# Side-chain changes in an antibody Fv against a NIPSNAP family containing protein

This site on a NIPSNAP family containing protein posed a mixed chemical problem. A binder had to cover a largely apolar helical surface while accommodating charged and polar groups along its edge and on neighbouring strands.

Target sequence: MRVFQLRTYTLKTPEAAAQYAEIWYAHITSLKAFHIQTHGVFQPLAHERQVIALVSYPENADVPALGAAYMSSDAFRADMAGFDIAMIEKVEETLLGALPASPLQ

Starting Fv: VH: EVQLQQSGAEVVRSGASVKLSCTASGFLLYFFSTHWVKQRPEKGLEWIGWIARFGEIKYVPKFQGKATMTADTSSNTAYLQLSSLTSEDTAVYYCNAVLEYYGDRRDYWGQGTLVTVSA VL: DIVMTQSQKFMSTSVGDRVSITCKASQNIDDKLAWYQQKPGQSPKLMIYSASKRYTGVPDRFTGSGSGTDFTLTISNMQSEDLADYFCQQDDDTPYTFGAGTKLELK

Structure prediction before any mutation:
Amino acid sequence: MRVFQLRTYTLKTPEAAAQYAEIWYAHITSLKAFHIQTHGVFQPLAHERQVIALVSYPENADVPALGAAYMSSDAFRADMAGFDIAMIEKVEETLLGALPASPLQ
Amino acid sequence: EVQLQQSGAEVVRSGASVKLSCTASGFLLYFFSTHWVKQRPEKGLEWIGWIARFGEIKYVPKFQGKATMTADTSSNTAYLQLSSLTSEDTAVYYCNAVLEYYGDRRDYWGQGTLVTVSA
Amino acid sequence: DIVMTQSQKFMSTSVGDRVSITCKASQNIDDKLAWYQQKPGQSPKLMIYSASKRYTGVPDRFTGSGSGTDFTLTISNMQSEDLADYFCQQDDDTPYTFGAGTKLELK
């Protein structure tokens, strides 16, 4: 059973959120190299300062170790090049299991 | 390679200030918590405070006013400034970067900076 | 402040021995305890976190146990490279206080 994760990024300004949304082109690729799949990247229609991503980890993955490894990786650091990371105000993360009715499994 | 490189040893006069640096390479300090730890011979290790992930600063009351922690995300560097120095401030000062992620831990230490306070 | 007490300042040991170093917290800290190793002239190195989780690269002869207020670091089959100072630290509540340390020495 794959573990899903909802990631909500809050940026200090709407402009920073738009800039961070562009980083997700690189994040999708770098995450894939860690076997972390991206299912979608969204902007909440009522919250201009947020970017939301839904990802999943491989079946039977050590999710804590794999997530920590990605965030401390050269690939993650390279993705952030040219983006002012101080504009990230917070990141909220929720681990999720797919319910039987879910189209995502 | 992952590294925390701290600034060199300091000999400073009583009553002066000193600013110590801690530069990360191989990871982005902003996504880690950065802790400062004081070590004196015979007095052991003492936690000064931290800069949390995304930049929020916490001090213990004892060091508020004595220690000022800042960070520069563009240079991937954290700073500890010590003011109104006395002989009690003579110590080795460490920076320690920690990521705790759903019970998994990454824990990195700088090499330490010796501060010697002279009369 | 939470006081962390390591009652033995020094422990004499021999290569191959089983060594147990204790740490007592002044209040319940659940499993919020780390063990650090420090050798002369070096920074601390994390050995155990969350009371019993071995840090990456730490030999399996190092075992952490305990919860609440009483914690133990056990070194089975002690090796010469294990001679060092050992400190506990709680991370339950700020300030994140350390024990005074236990120095392992050869008999």
């Amino acid at each position: 059973m794959r573990v899903f994760q909802l990631r909500t990024y809050t940026l200090k300004t709407p402009e920073a959120a738009a800039q961070y949304a562009e980083i997700w082109y690189a994040h999708i690729t770098s995450l894939k190299a860690f076997h972390i799949q991206t299912h979608g990247v969204f902007q909440p229609l009522a919250h201009e300062r947020q970017v939301i991503a839904l990802v999943s980890y491989p079946e039977n993955a050590d999710v804590p170790a794999l997530g920590a490894a990605y965030m401390s990786s050269d690939a993650f650091r390279a993705d952030m090049a040219g983006f002012d990371i101080a504009m990230i105000e917070k990141v909220e993360e929720t681990l999720l299991g797919a319910l039987p009715a879910s189209p995502l499994q | 390679e992952v590294q925390l490189q701290q600034s060199g040893a300091e000999v400073v006069r009583s009553g002066a200030s000193v600013k110590l640096s801690c530069t990360a390479s191989g990871f982005l300090l902003y996504f880690f918590s950065t802790h400062w730890v004081k070590q004196r011979p015979e007095k052991g290790l003492e936690w000064i405070g931290w800069i949390a992930r995304f930049g929020e600063i916490k001090y213990v009351p004892k060091f508020q006013g004595k220690a000022t922690m800042t960070a520069d995300t563009s240079s991937n560097t954290a700073y500890l400034q010590l003011s109104s120095l006395t002989s009690e401030d003579t110590a080795v000062y460490y920076c320690n970067a920690v990521l705790e992620y759903y019970g998994d831990r990454r824990d990195y230490w700088g090499q330490g900076t010796l501060v010697t306070v002279s009369a | 402040d939470i006081v962390m007490t390591q009652s033995q300042k020094f422990m004499s040991t021999s290569v191959g021995d089983r060594v147990s170093i204790t740490c007592k917290a002044s209040q319940n800290i659940d499993d919020k305890l780390a063990w650090y190793q420090q050798k002369p002239g070096q920074s601390p190195k994390l050995m155990i976190y969350s009371a019993s989780k071995r840090y990456t690269g730490v030999p399996d002869r190092f075992t952490g146990s305990g919860s609440g207020t009483d914690f133990t670091l056990t070194i089975s089959n002690m090796q010469s490279e294990d001679l060092a100072d050992y400190f506990c630290q709680q991370d339950d509540d700020t300030p994140y206080t350390f024990g005074a340390g236990t120095k392992l020495e050869l008999k």

Binder residues carry H: for the heavy chain or L: for the light chain, and target residues have no prefix. Numbering is sequential along each chain. The starting interface came from the three heavy-chain CDR loops and framework residue H:Thr73. All structures and binding outcomes here were predicted by computation, and none was measured.

## H:F27K

H:Phe27 in CDR-H1, which grazed Ser72 and Arg77, became lysine. The modelled interface after this change was plausibly far less stable than in the starting design. No reliable pose emerged. Such light contact hardly explained the loss, though the ring may have supported the loop's shape.

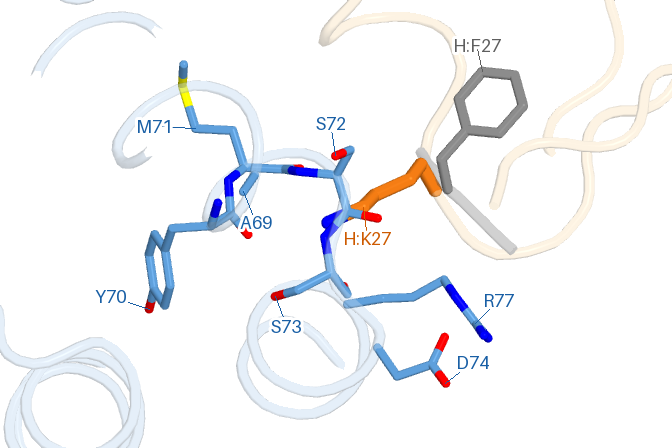
H:F27K is overlaid on the earlier pose near Ser72 and Arg77, with the old side chain gray, the new one orange and target residues blue. Here and below, any dashes link polar atoms that lie close in one sampled model; some don't hold up in repeat predictions, and the text doesn't count them.

## H:G26Q + H:L28M

In CDR-H1, glutamine replaced H:Gly26, which brushed Ser72, Asp74 and Arg77, and methionine replaced H:Leu28, which lay against Arg77, Met80 and Ile85. Owing to this pair, the complex was predicted to weaken sharply. Its geometry was uncertain, and either lost glycine flexibility or the longer methionine could have been responsible.

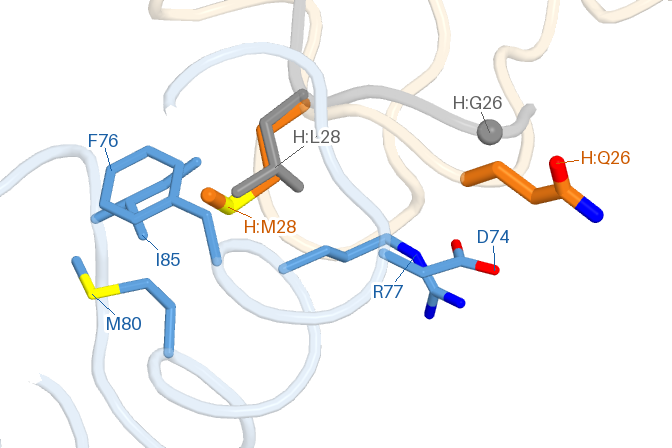
H:G26Q + H:L28M is shown with Asp74, Arg77, Met80 and Ile85.

## H:D104N

H:Asp104 in CDR-H3, resting on Pro64 and Ala65, became asparagine. This variant was predicted to bind better and became the current lead.

The amide kept both contacts, while H:Arg106 lost its hydrogen bond to the Ala65 backbone. A neutral group of similar shape probably cost less to shield from water against these apolar residues than a carboxylate did.

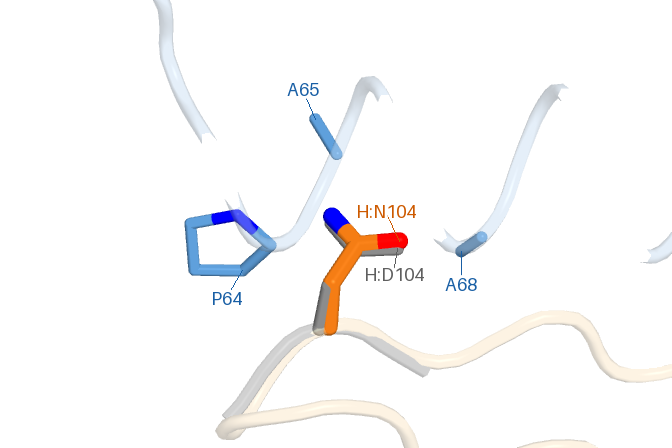
H:D104N is shown beside Pro64, Ala65 and Ala68.

## H:F32S

Serine replaced H:Phe32, a CDR-H1 ring lying against Ser72. Relative to the current lead, the computed interface was plausibly much less stable. The binder could not be placed reliably, perhaps because serine left a gap where the ring had braced the loop.

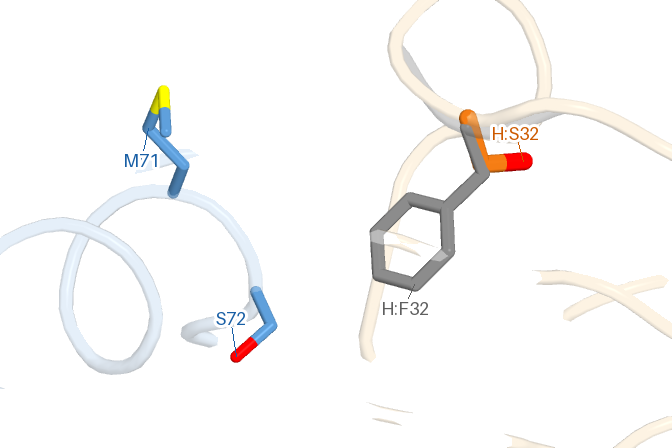
H:F32S is overlaid on the earlier pose beside Met71 and Ser72.

## H:L28T

H:Leu28, nestled among Arg77, Met80 and Ile85, became threonine. With this change the predicted complex weakened greatly and had no dependable pose. A shorter, partly polar side chain probably could not match leucine's fit against these three residues.

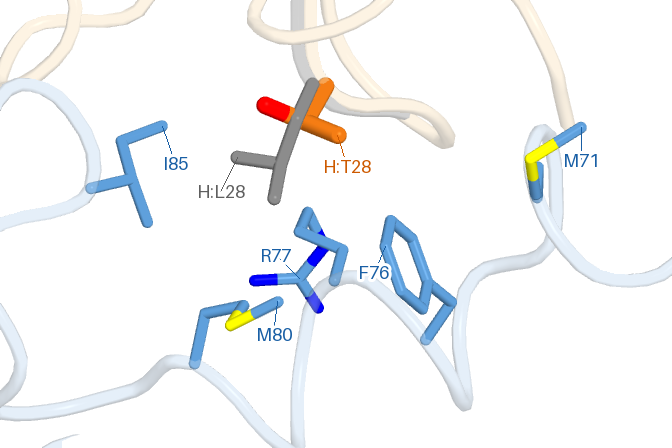
H:L28T is overlaid on the earlier pose with Arg77, Met80 and Ile85.

## H:R106L

Leucine replaced H:Arg106, which lay along Ala68 and Ala69 from CDR-H3. The variant was expected to bind far worse.

Leucine contacted Pro64 and Ala65 instead. H:Arg53 gained a salt bridge with Glu93 and H:Tyr101 reached Val63, but H:Leu28 lost Arg77, Met80 and Ile85. The gains apparently could not repay that lost packing.

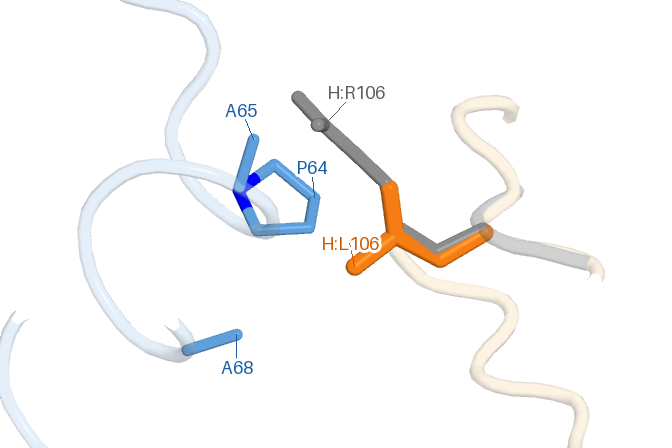
H:R106L is shown near Pro64, Ala65 and Ala68, with the earlier binder overlaid on the new pose.

## H:Y102H

H:Tyr102 in CDR-H3, in contact with Pro64 and Leu95, became histidine. Afterwards the modelled interface was plausibly far less stable, with no well-defined pose. The smaller, more polar ring was probably a poor cover for two apolar side chains.

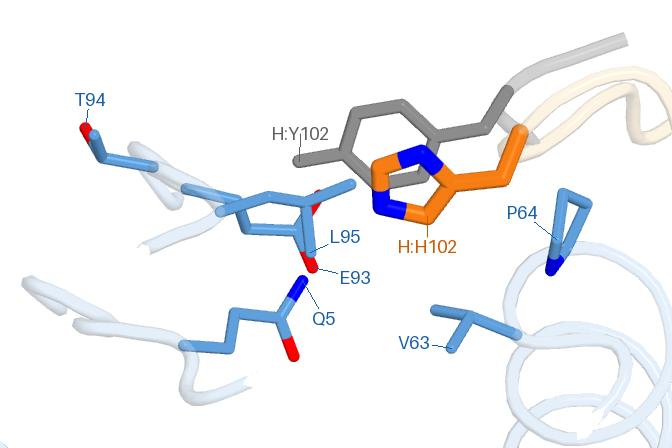
H:Y102H is overlaid on the earlier pose near Pro64, Glu93 and Leu95.

## H:F32Y + H:N104M

Tyrosine replaced H:Phe32, which met Ser72, and methionine replaced H:Asn104, which met Pro64 and Ala65. Owing to these changes, the computed complex weakened markedly.

The binder shifted, leaving H:Tyr32 skimming Ala68 and H:Met104 without a steady partner. H:Phe27 traded packing on Ser72 for a backbone hydrogen bond, and H:Leu28 moved from Arg77 and Met80 to Met71 and Phe76. Added bulk at either position might have displaced the loops.

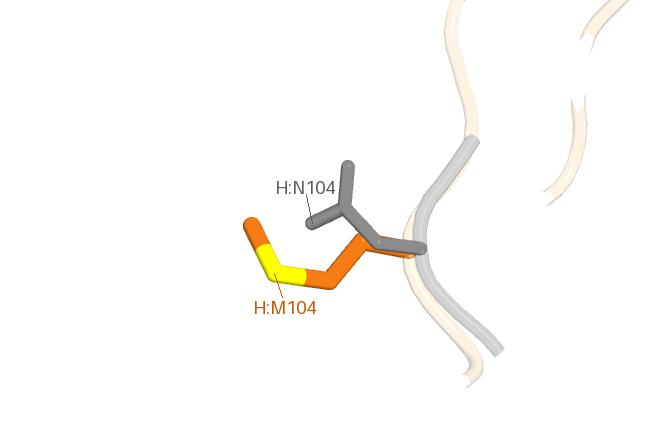
H:N104M is shown with the earlier binder overlaid on the new pose and no target residue near enough to draw.

## H:L28I

H:Leu28, against Arg77, Met80 and Ile85, became its isomer isoleucine. Predicted binding was much worse for this variant.

Isoleucine kept all three partners and added Phe76. However, H:Phe31 lost Met80, H:Phe32 lost Ser72 and H:Leu99 lost Ala68. Branching closer to the backbone seemingly unsettled the surrounding packing, even though hydrophobicity was preserved.

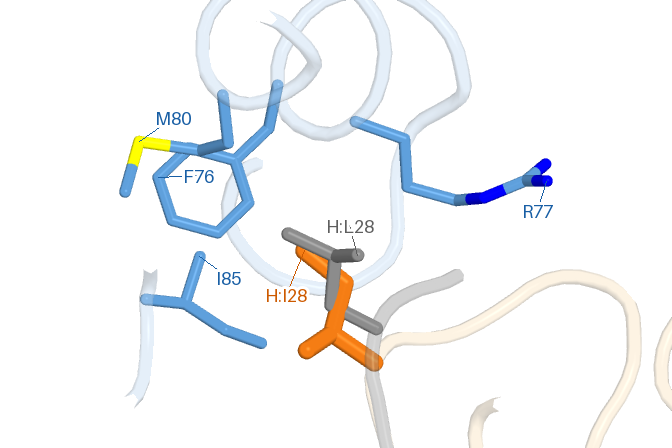
H:L28I is shown among Phe76, Arg77, Met80 and Ile85.

## H:G26H + H:F54V

Histidine replaced H:Gly26, which lightly touched Ser72, Ser73, Asp74 and Arg77. Valine replaced H:Phe54 in CDR-H2, which covered Ile88 through Val91. The resulting interface was predicted to be far less stable, and no trustworthy pose was found. Valine may have been too small for that stretch, or histidine too bulky for its loop.

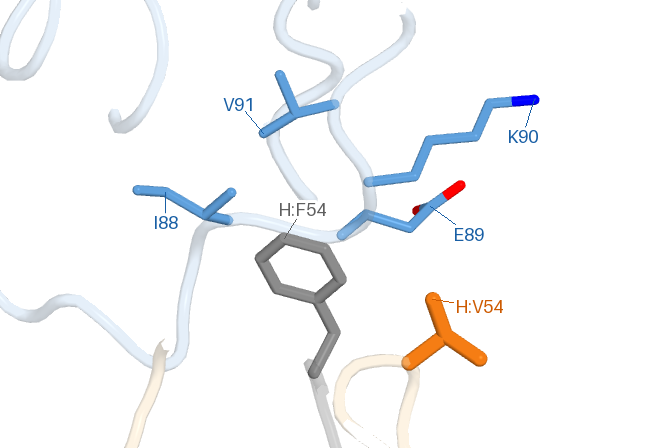
H:F54V is overlaid on the earlier pose beside Ile88, Glu89, Lys90 and Val91.

## H:L28N

Asparagine took the place of H:Leu28 against Arg77, Met80 and Ile85. The change greatly weakened the modelled complex and left its arrangement unresolved. Asparagine branches where leucine does, but its amide probably suited the apolar neighbours poorly. Taken with the isoleucine variant, this suggested that both shape and hydrophobicity mattered.

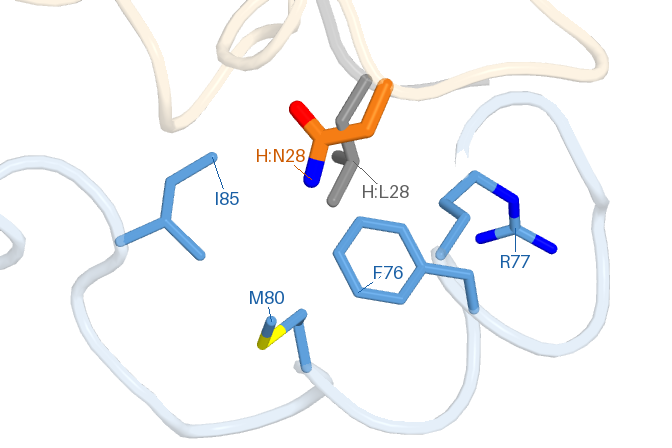
H:L28N is overlaid on the earlier pose among Phe76, Arg77, Met80 and Ile85.

## H:F27W + H:F32Q

H:Phe27 and H:Phe32, both against Ser72 in the current lead, became tryptophan and glutamine respectively. The computed interface after this pair was plausibly much less stable.

In a shifted pose, H:Trp27 lay on Pro64 and Ala68, and H:Gln32 had no consistent contact. H:Gly26 gained a backbone hydrogen bond to Ser72, and H:Phe31 reached Met71. H:Leu28 exchanged its three usual partners for Phe76, a probably costly move that could not be assigned to either change alone.

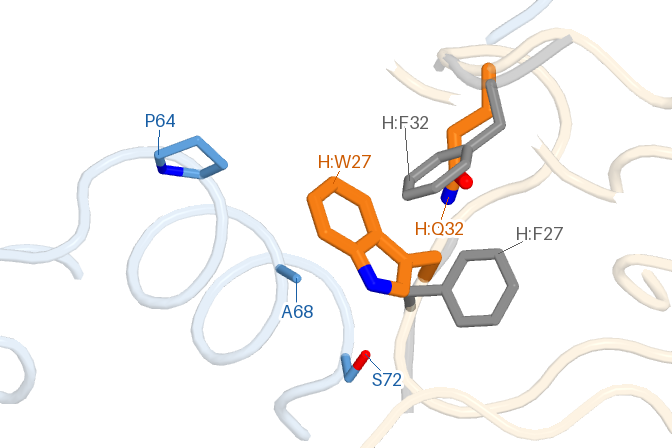
H:F27W + H:F32Q is shown near Pro64, Ala68 and Ser72, with the earlier binder overlaid on the new pose.

## H:F27M

Methionine replaced H:Phe27 beside Ser72. Owing to this change, the complex was predicted to weaken severely, and its pose was unreliable. As with lysine, a flexible chain may have lacked the support that a flat, rigid ring gave the loop.

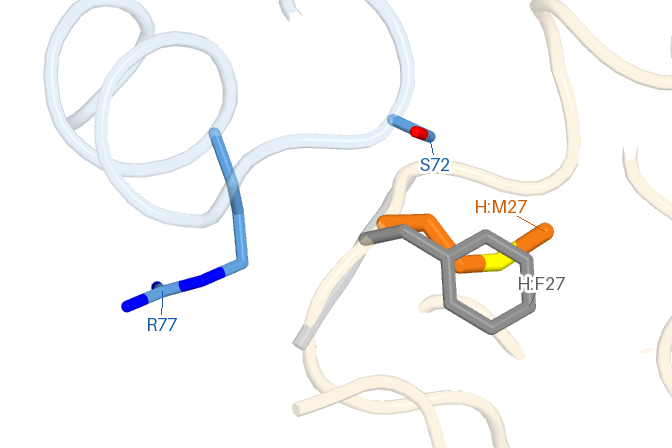
H:F27M is overlaid on the earlier pose beside Ser72 and Arg77.

## H:F27N + H:Y101W

H:Phe27, on Ser72, became asparagine, and H:Tyr101 in CDR-H3 became tryptophan. The tyrosine had hydrogen-bonded to Gln5, Arg7 and Glu93 while packing against Pro64, Gly67, Ala68, Met71 and Glu93. This variant was expected to bind far worse. No credible pose emerged, and losing either the phenylalanine ring or the tyrosine hydroxyl could have accounted for it.

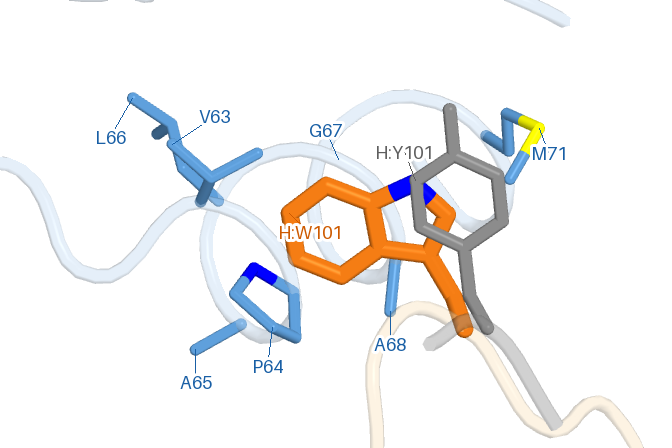
H:Y101W is overlaid on the earlier pose near Pro64, Gly67, Ala68 and Met71.

## H:Y101K

Lysine replaced H:Tyr101, which linked the helix around Gly67 to the strand residues Gln5, Arg7 and Glu93. The modelled interface was plausibly far less stable, with no settled geometry. Although lysine could in principle pair with Glu93, it offered no flat packing surface and may have been repelled by Arg7.

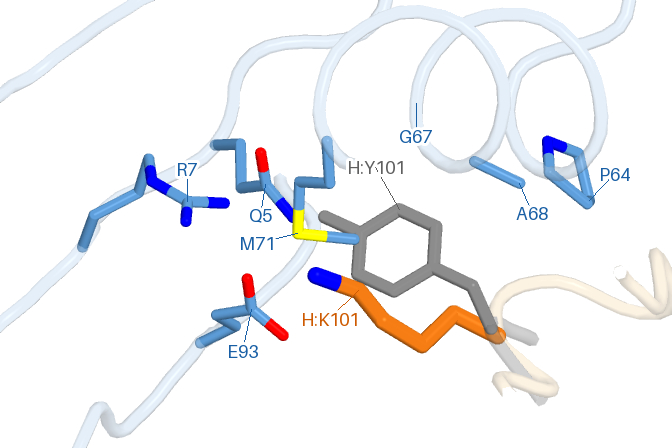
H:Y101K is overlaid on the earlier pose with Gln5, Arg7, Met71 and Glu93.

## H:Y30F + H:F31W

In CDR-H1, phenylalanine replaced H:Tyr30, which touched Ile85 and Ala86 and hydrogen-bonded to the backbones of Ala86 and Ile88. Tryptophan replaced H:Phe31, which sat among Phe76, Met80, Ile85 and Ile88. With these changes the predicted complex strengthened, and the variant became the current lead.

H:Phe30 only brushed Ile85, while H:Trp31 contacted Met71, Phe76, Ile85 and Ile88. H:Phe54 exchanged Lys90 for Ile85, and H:Tyr101 swapped its hydrogen bond to Glu93 for one to Tyr57. The larger indole may have filled the apolar patch well enough to offset the lost backbone bonds, but neither change was tested alone.

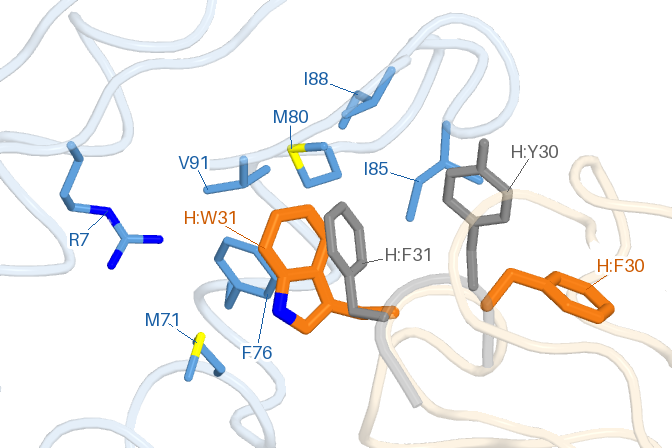
H:Y30F + H:F31W is shown with Met71, Phe76, Met80, Ile85 and Ile88.

## H:R106L

In the current lead, H:Arg106 still lay along Ala68 and Ala69, and it was changed to leucine. The variant was predicted to bind much worse and gave no reliable pose. In both backgrounds, arginine's long reach and water-compatible tip seemed to suit this position better than a short, branched hydrocarbon.

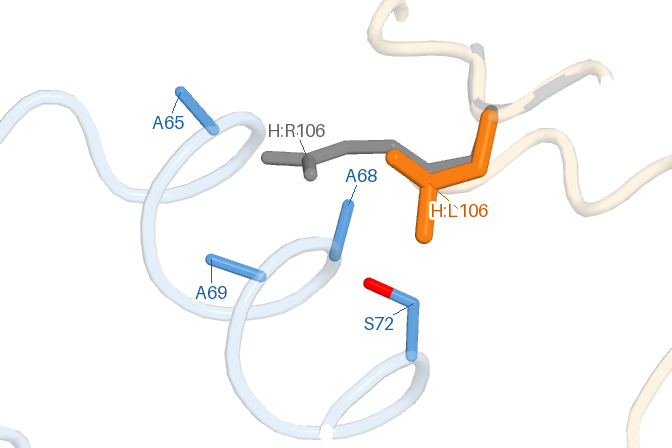
H:R106L is overlaid on the earlier pose near Ala65, Ala68, Ala69 and Ser72.

## The resulting design and the target's preferences

The best design carried H:Y30F + H:F31W + H:D104N. Its interface was modelled with confidence, and its predicted binding was far better than that of the starting Fv.

Final Fv: VH: EVQLQQSGAEVVRSGASVKLSCTASGFLLFWFSTHWVKQRPEKGLEWIGWIARFGEIKYVPKFQGKATMTADTSSNTAYLQLSSLTSEDTAVYYCNAVLEYYGNRRDYWGQGTLVTVSA VL: DIVMTQSQKFMSTSVGDRVSITCKASQNIDDKLAWYQQKPGQSPKLMIYSASKRYTGVPDRFTGSGSGTDFTLTISNMQSEDLADYFCQQDDDTPYTFGAGTKLELK

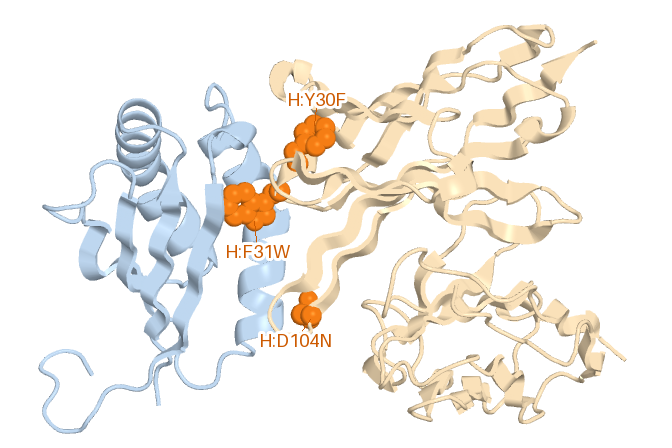
The whole final complex is shown with the target pale blue, the binder pale orange and the side chains that differ from the start as orange spheres.

The predictions favored closely fitted apolar packing from CDR-H1. This meant leucine at H:28 against Arg77, Met80 and Ile85, and phenylalanines at H:27 and H:32 beside Ser72. Tryptophan at H:31, introduced together with phenylalanine at H:30, covered the patch around Phe76. H:Gly26, which made a backbone hydrogen bond with Asp74, and H:Phe54 were also retained, though neither was tested singly.

In CDR-H3, they favored tyrosine at H:101 to combine helix packing with hydrogen bonds, and tyrosine at H:102 over Pro64 and Leu95. Neutral asparagine was preferred to aspartate at H:104, and arginine to leucine at H:106.

They argued against replacing the interface rings with small, polar or flexible side chains, altering the branching or polarity of H:Leu28, and gaining new contacts at the expense of its packing.